The target is a carboxypeptidase-like regulatory domain-containing protein from Flavobacterium sp., possibly just one of its domains. Its binding site combines strands and neighboring loops, and the binder is a 119-residue nanobody.

Target sequence: MRFNQFILGLLFTIIGTSVVNAQTIKGIVTDENGQGLAFSNVVDKATSNGVTTDAKGNFEIKVGGFPATLIAKYVGYQNKTIEVTNATEAIVFKLDTNNSLDEVVVTGNRSKVRMY

Starting nanobody: EVQLVESGGGLVQPGGSLRLSCAASGRTFSLDMYGWFRQAPGQEREFVALIYWSDGSTDYSDSAKGRFTISRDNAKNTVYLQMNSLKPEDTGVYFCAAGDHYEGRPVYWGQGTQVTVSS

Structure prediction before any mutation:
């Protein structure tokens, strides 16, 4: 009597210590004129971890891997989202104000419009 | 929950001084950055000064440097802004802010206190 039995219990997941390369993304949050926005919040969407920008708008955030989706938030400005594929370049968040400027445009071709 | 309450604003003549206070309450343990901002009518909110809670280091905007001093009182959980040599362009609503430079907490803002520099 012969049994050709394959041990099918080998869906054994090898719990290896995966080395997660925590990567540090550096950047700046600025207004439309390139002025740094201190006390902005930069959040990694995947983990909800975040940091607060310094006096010049600089930030440094650790992410668990790439691509990483970062969201910058600042009071009175629209949130901005950037997908980051590597840590070798500094990221620039250039935020747009929530305020409508329609009432200041008298020449007709200024296009800063509040979106609601 | 964190609450920030500003006080000490008012009307002052050019060249005068004011001291603003920001009393922090609630779950403030992990907040490590405190700052002052100001907003004039029709302008965006402008950074004035910050202080790191851990080491007391400070930073200032160019317009505040040399005239304004941010400081703290750990026992009262309070941040101050000493404003000297005040100018009409310093007029605005002054807001306290608190954040966590290393954690994902939102930035907290106070309600603001009015500062008016006018003759």

Residues are numbered sequentially along each chain, not by an antibody scheme. Initially, the nanobody's Met33, Phe37, Leu50, Ala97 and Val107 pack around target Phe39, while CDR3 hydrogen-bonds to target Asn41, Gly50 and Thr52. All structures and outcomes here are computational predictions, not measurements. Every mutation is made in the nanobody and judged against the template, the best design so far.

Trial 1 combines p.Tyr34Phe in CDR1 with p.Asp100Phe in CDR3. Tyr34 grazes target Phe39, and Asp100 hydrogen-bonds through its backbone to target Thr52. The pair likely strongly disfavors complex formation. No reliable binding arrangement emerges, and the effects of losing a hydroxyl and replacing an acid cannot be separated.

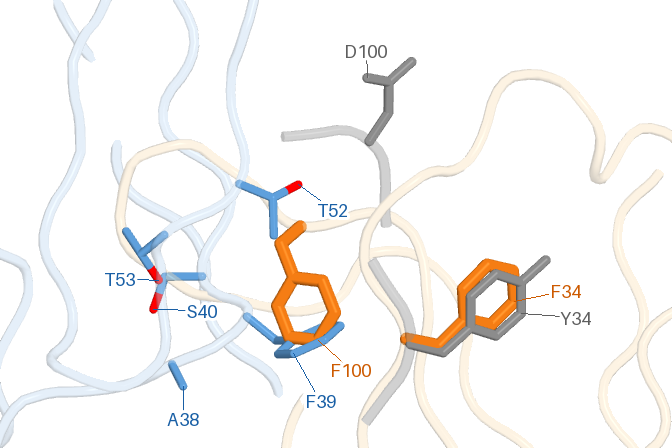
Close-up of p.Tyr34Phe and p.Asp100Phe near target Phe39 and Thr52, with old side chains gray, new ones orange and target residues blue. These views use one predicted model apiece and draw its polar contacts as dashes; the text follows the consensus of the predictions, so the two can differ.

Trial 2 makes p.Asp100Tyr and p.His101Val, changing adjacent CDR3 residues that both hydrogen-bond to target Thr52. With these introduced, predicted affinity falls sharply. The complex cannot be modelled confidently. Valine cannot reproduce histidine's side-chain bond, but either mutation could be responsible.

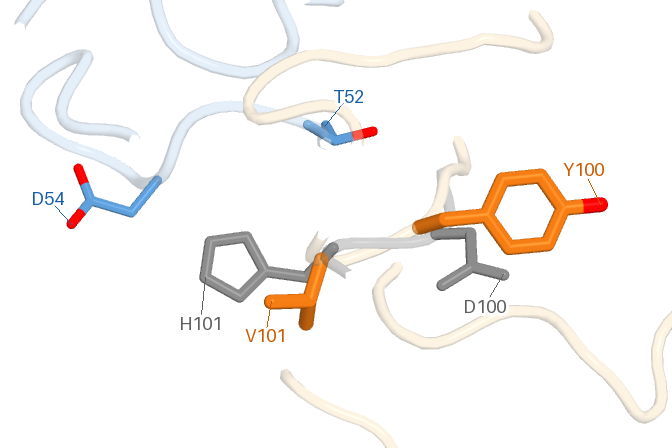
Close-up of p.Asp100Tyr and p.His101Val with target Thr52 and Asp54.

Trial 3 makes p.Asp100Tyr alone, at the backbone link to target Thr52. After this mutation, the binder likely binds far more loosely. Its placement becomes uncertain. Tyrosine has the same backbone bonding groups, so the cause may be loop shape in this particular template.

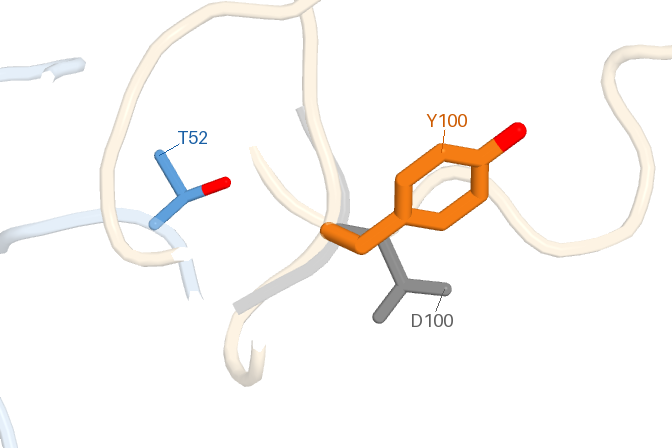
Close-up of p.Asp100Tyr with target Thr52.

Trial 4 pairs p.Gly35Met in CDR1 with p.Tyr52Ile in CDR2. Gly35 lightly touches target Phe39, and Tyr52 brushes target Asp54. The short version: likely much worse binding. No dependable complex forms in the model. Methionine may crowd Phe39, although the lost aromatic ring could also matter.

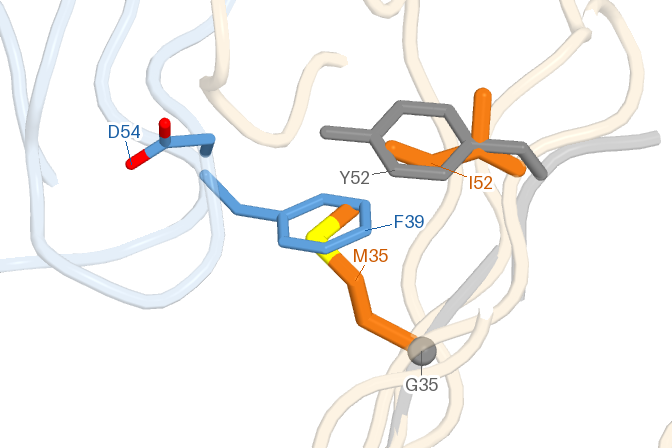
Close-up of p.Gly35Met and p.Tyr52Ile with target Phe39 and Asp54.

Trial 5 joins p.Asp100Tyr to p.Gly104Ser, at CDR3 positions whose backbones bond to target Thr52 and Gly50, respectively. In this variant, predicted recognition of the target is far poorer. The binder has no settled position. Since Tyr100 alone does the same, little is learned about serine.

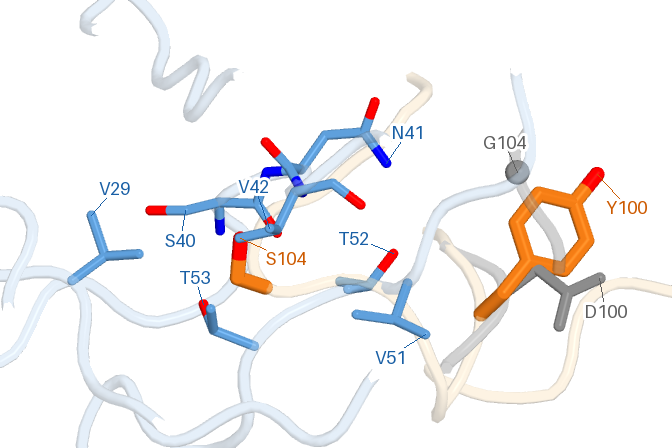
Close-up of p.Asp100Tyr and p.Gly104Ser with target Asn41, Val51 and Thr52.

Trial 6 combines p.Tyr34Val and p.His101Val. Tyr34 skims target Phe39, and His101 bonds to the backbone of target Thr52. Together they likely strongly disfavor complex formation. The modelled interface is unreliable, perhaps because a short, branched side chain poorly replaces one or both rings.

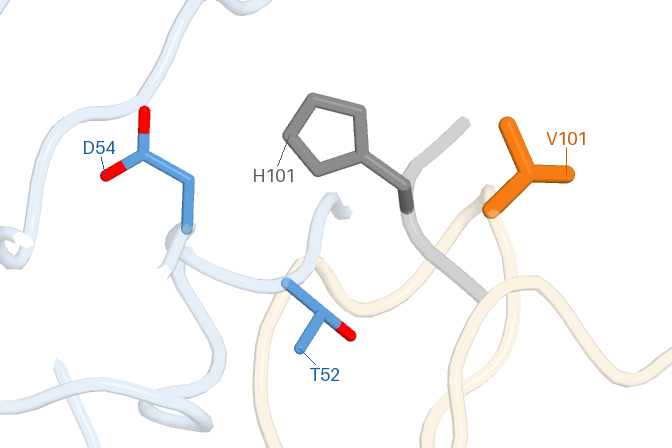
Close-up of p.His101Val with target Thr52 and Asp54.

Trial 7 makes p.His101Lys, replacing the side chain that bonds to the backbone of target Thr52. With lysine introduced, predicted affinity rises, and this variant becomes the template. Lys101 only grazes target Val51, and the binder's Arg105 loses its backbone bond to target Asn41. The contacts do not explain the gain, but the histidine bond appears dispensable.

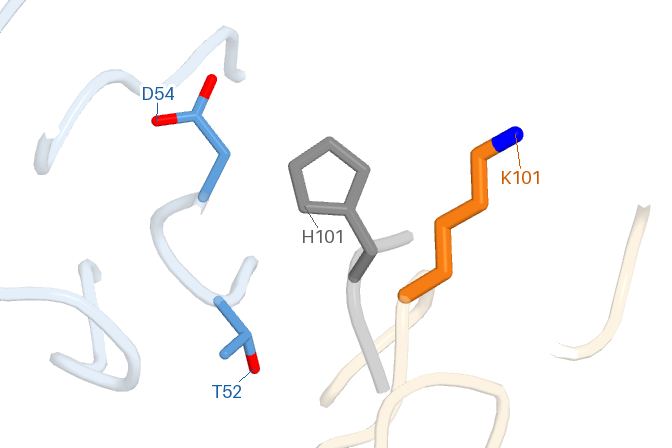
Close-up of p.His101Lys with target Thr52 and Asp54.

Trial 8 pairs p.Ala97Phe and p.Arg105Ser in CDR3. Ala97 rests against target Phe39, while Arg105 now just brushes target Asn41. After these mutations, the binder likely binds much more loosely. No trustworthy arrangement is found. A ring may not fit where a methyl group already meets Phe39, though serine's share is unknown.

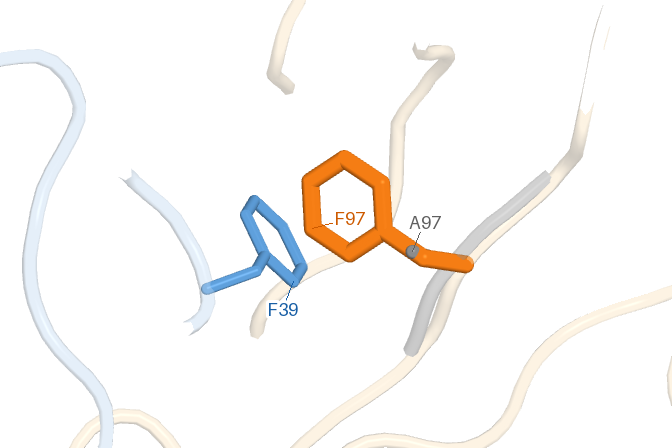
Close-up of p.Ala97Phe with target Phe39.

Trial 9 combines p.Asp100Tyr with p.Glu103Asp. Asp100 has a backbone bond to target Thr52, and Glu103 lightly touches target Asn49, Gly50 and Val51. The short version: likely better binding, so both mutations join Lys101 in the template. Tyr100 keeps the bond and adds backbone-to-backbone pairing with Thr52, while Asp103 pairs likewise with Gly50. The binder's Glu44 stops packing against target Tyr77. CDR3 may now align better with the target strand. Neither mutation can be credited alone, but Tyr100, so costly in trial 3, evidently depends on its neighbors.

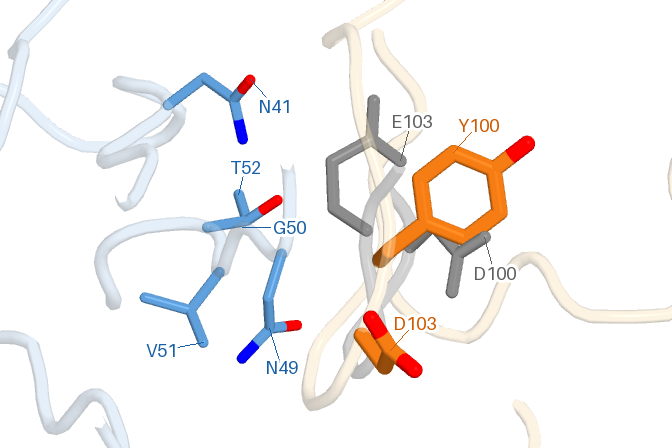
Close-up of p.Asp100Tyr and p.Glu103Asp with target Asn49, Gly50, Val51 and Thr52.

Trial 10 makes p.Gly99Leu and p.Pro106Leu in CDR3. Gly99 grazes target Phe39 and Thr52, whereas Pro106 has no consistent contact. In this variant, recognition is expected to be far poorer. The binding geometry is uncertain. Bulk at position 99 could obstruct the loop's approach, but neither leucine is tested separately.

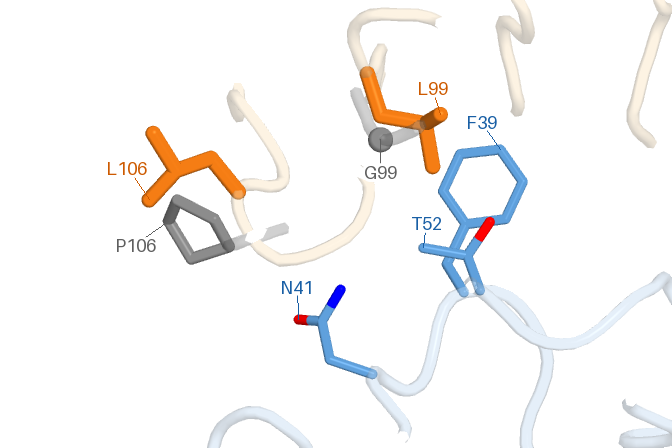
Close-up of p.Gly99Leu and p.Pro106Leu with target Phe39, Asn41 and Thr52.

Trial 11 makes p.Asp59Ser in CDR2, where aspartate packs against target Ala55. The mutation likely strongly disfavors complex formation. The model gives no secure placement. Aspartate's length or charge may support this edge of the interface, although so modest a contact hardly explains the loss.

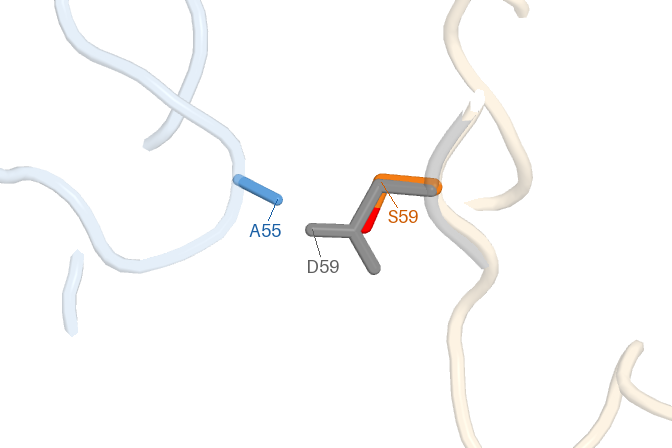
Close-up of p.Asp59Ser with target Ala55.

Trial 12 makes p.Gly35Leu alone, at the glycine bordering target Phe39. With leucine introduced, computed affinity falls steeply. No convincing complex results. Glycine probably leaves space for the target's ring that leucine would occupy.

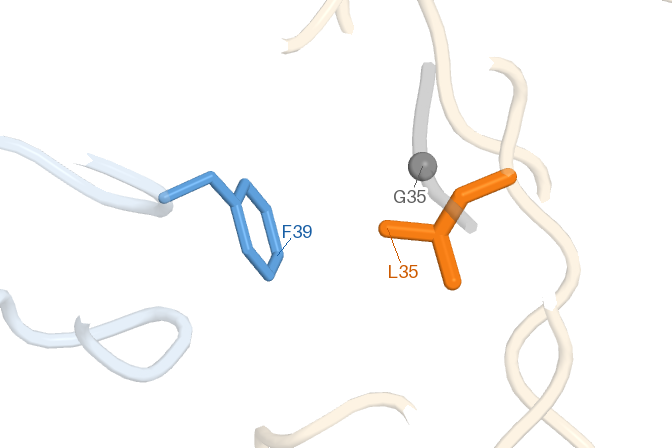
Close-up of p.Gly35Leu with target Phe39.

Trial 13 makes p.Pro106Asn, at a CDR3 residue without lasting target contact. After this mutation, the binder likely binds about as before, and the template stands. Asn106 brushes target Asn41, and the binder's Val107 gains packing on target Thr52. Proline's rigidity appears unnecessary here.

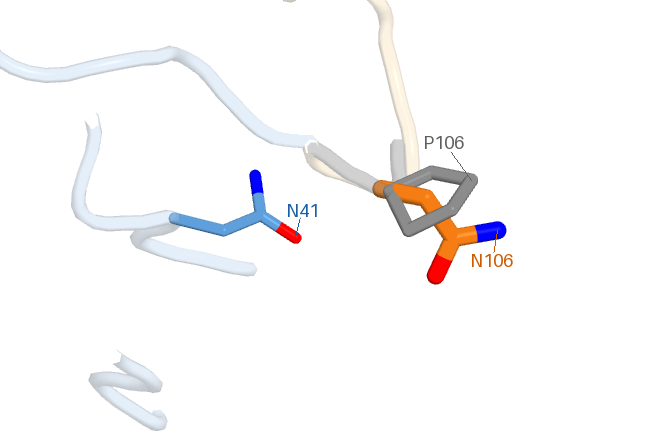
Close-up of p.Pro106Asn with target Asn41.

Trial 14 makes p.Leu50Phe in CDR2, where leucine packs against target Phe39 and Ala55. The short version: likely worse binding. Phe50 keeps the Phe39 contact but loses Ala55. A flat ring seems less able than branched leucine to fit both surfaces.

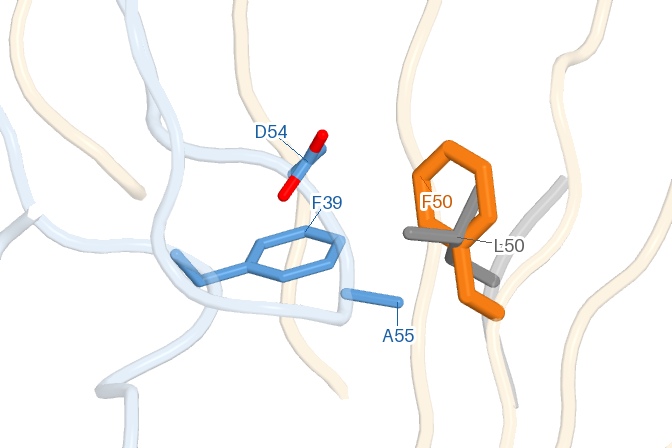
Close-up of p.Leu50Phe with target Phe39, Asp54 and Ala55.

Trial 15 makes p.Leu50Lys, replacing the same bridge between target Phe39 and Ala55. In this variant, predicted recognition is far poorer. The binder sits differently, and Lys50 makes no stable target contact. A charged group probably suits this nonpolar patch badly.

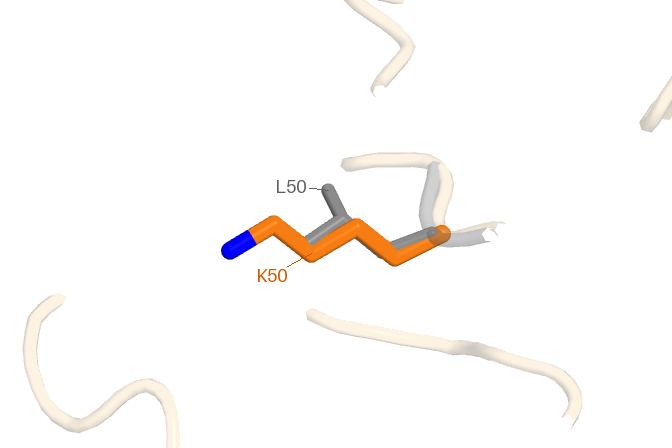
Close-up of p.Leu50Lys.

Trial 16 makes p.Tyr102Gln in CDR3, where tyrosine lightly touches target Asn49, Gly50 and Val51. The mutation likely strongly disfavors complex formation. The interface can no longer be modelled reliably. Such light contacts leave the loss unexplained, though the ring may help shape the loop.

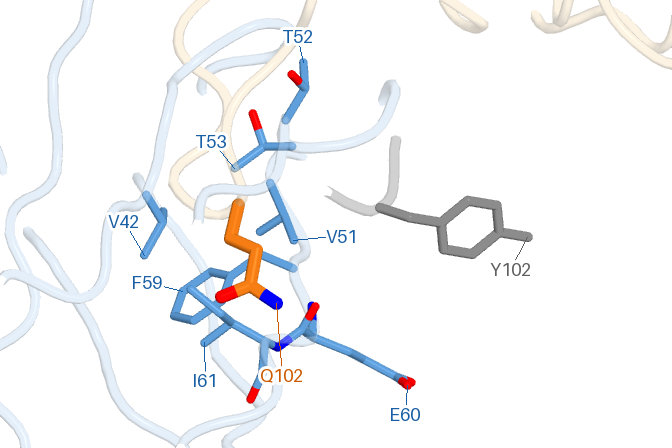
Close-up of p.Tyr102Gln with target Val51, Thr52 and Thr53.

Trial 17 pairs p.Gly35Ser in CDR1 with p.Ala98Gly in CDR3, both at residues that graze target Phe39. With these introduced, predicted affinity drops greatly. The binder's position is unresolved. Even serine may crowd Phe39, or the new glycine may loosen the base of CDR3.

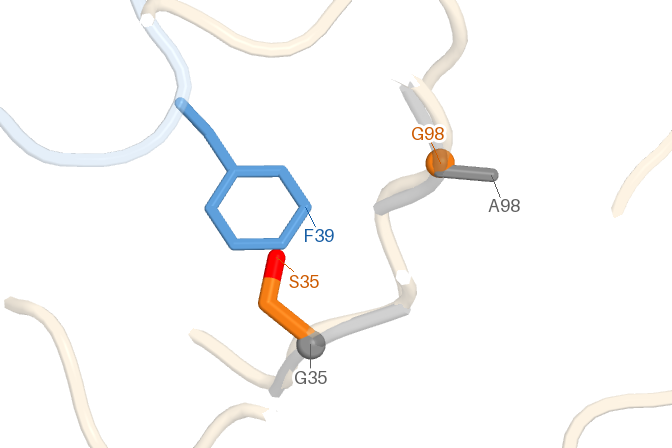
Close-up of p.Gly35Ser and p.Ala98Gly with target Phe39.

Trial 18 makes p.Arg105Gly, removing a CDR3 side chain at a position that skims target Asn41. After this mutation, the binder likely binds much as before, and the template is kept. The Gly105 backbone bonds to target Asn41 and Gly50, and the binder's Val107 gains packing on target Thr52, but its Asp103 loses the Gly50 bond. These changes may offset one another.

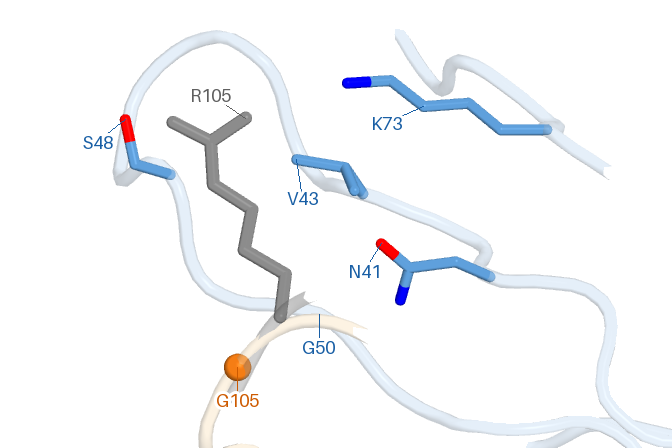
Close-up of p.Arg105Gly with target Asn41, Val43 and Gly50.

Trial 19 combines p.Phe29Ser in CDR1 with p.Gly104Ala in CDR3. Phe29 has no regular target contact, and Gly104 grazes target Asn41, Asn49 and Gly50. The short version: likely better binding, and both mutations enter the template. Ser29 remains out of steady contact, while Ala104 packs against target Val43. The added methyl group plausibly supplies nonpolar contact and steadies the loop, although an indirect effect of Ser29 cannot be excluded.

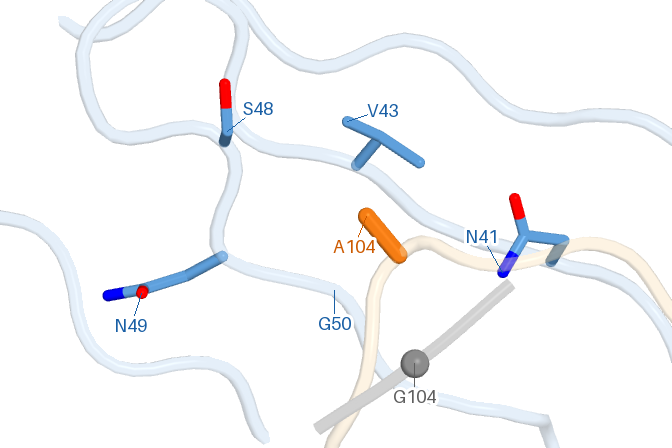
Close-up of p.Gly104Ala with target Asn41, Val43, Asn49 and Gly50.

The best design overall carries p.Phe29Ser, p.Asp100Tyr, p.His101Lys, p.Glu103Asp and p.Gly104Ala. It is predicted to bind far better than the starting nanobody, with a confidently modelled interface.

Final nanobody: EVQLVESGGGLVQPGGSLRLSCAASGRTSSLDMYGWFRQAPGQEREFVALIYWSDGSTDYSDSAKGRFTISRDNAKNTVYLQMNSLKPEDTGVYFCAAGYKYDARPVYWGQGTQVTVSS

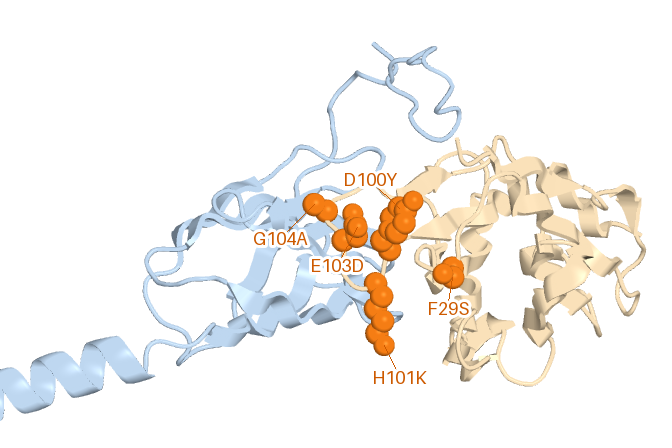
The whole final complex, with the target pale blue, the binder pale orange and side chains that differ from the start as orange spheres.

The predictions favor a close nonpolar fit around target Phe39, supplied by the binder's Met33, Phe37, Leu50, Ala97 and Val107, with Gly35 leaving room. Leu50, Phe47 and Asp59 cover target Ala55, while Arg45 and Trp109 pack on target Val75. They also favor CDR3 running along the target strand, with backbone bonds from Tyr100 and Lys101 to target Thr52, Asp103 to target Gly50 and Arg105 to target Asn41. Tyrosine at 100 is favored only alongside Lys101 and Asp103, and a small nonpolar side chain at 104 appears to suit target Val43. Binder positions 105 and 106 tolerate some change. The predictions argue against bulk at 35, a ring or positive charge at 50, and replacing Asp59 with serine or Tyr102 with glutamine; large side chains at 97 and 99 are suspect, though tested only in pairs.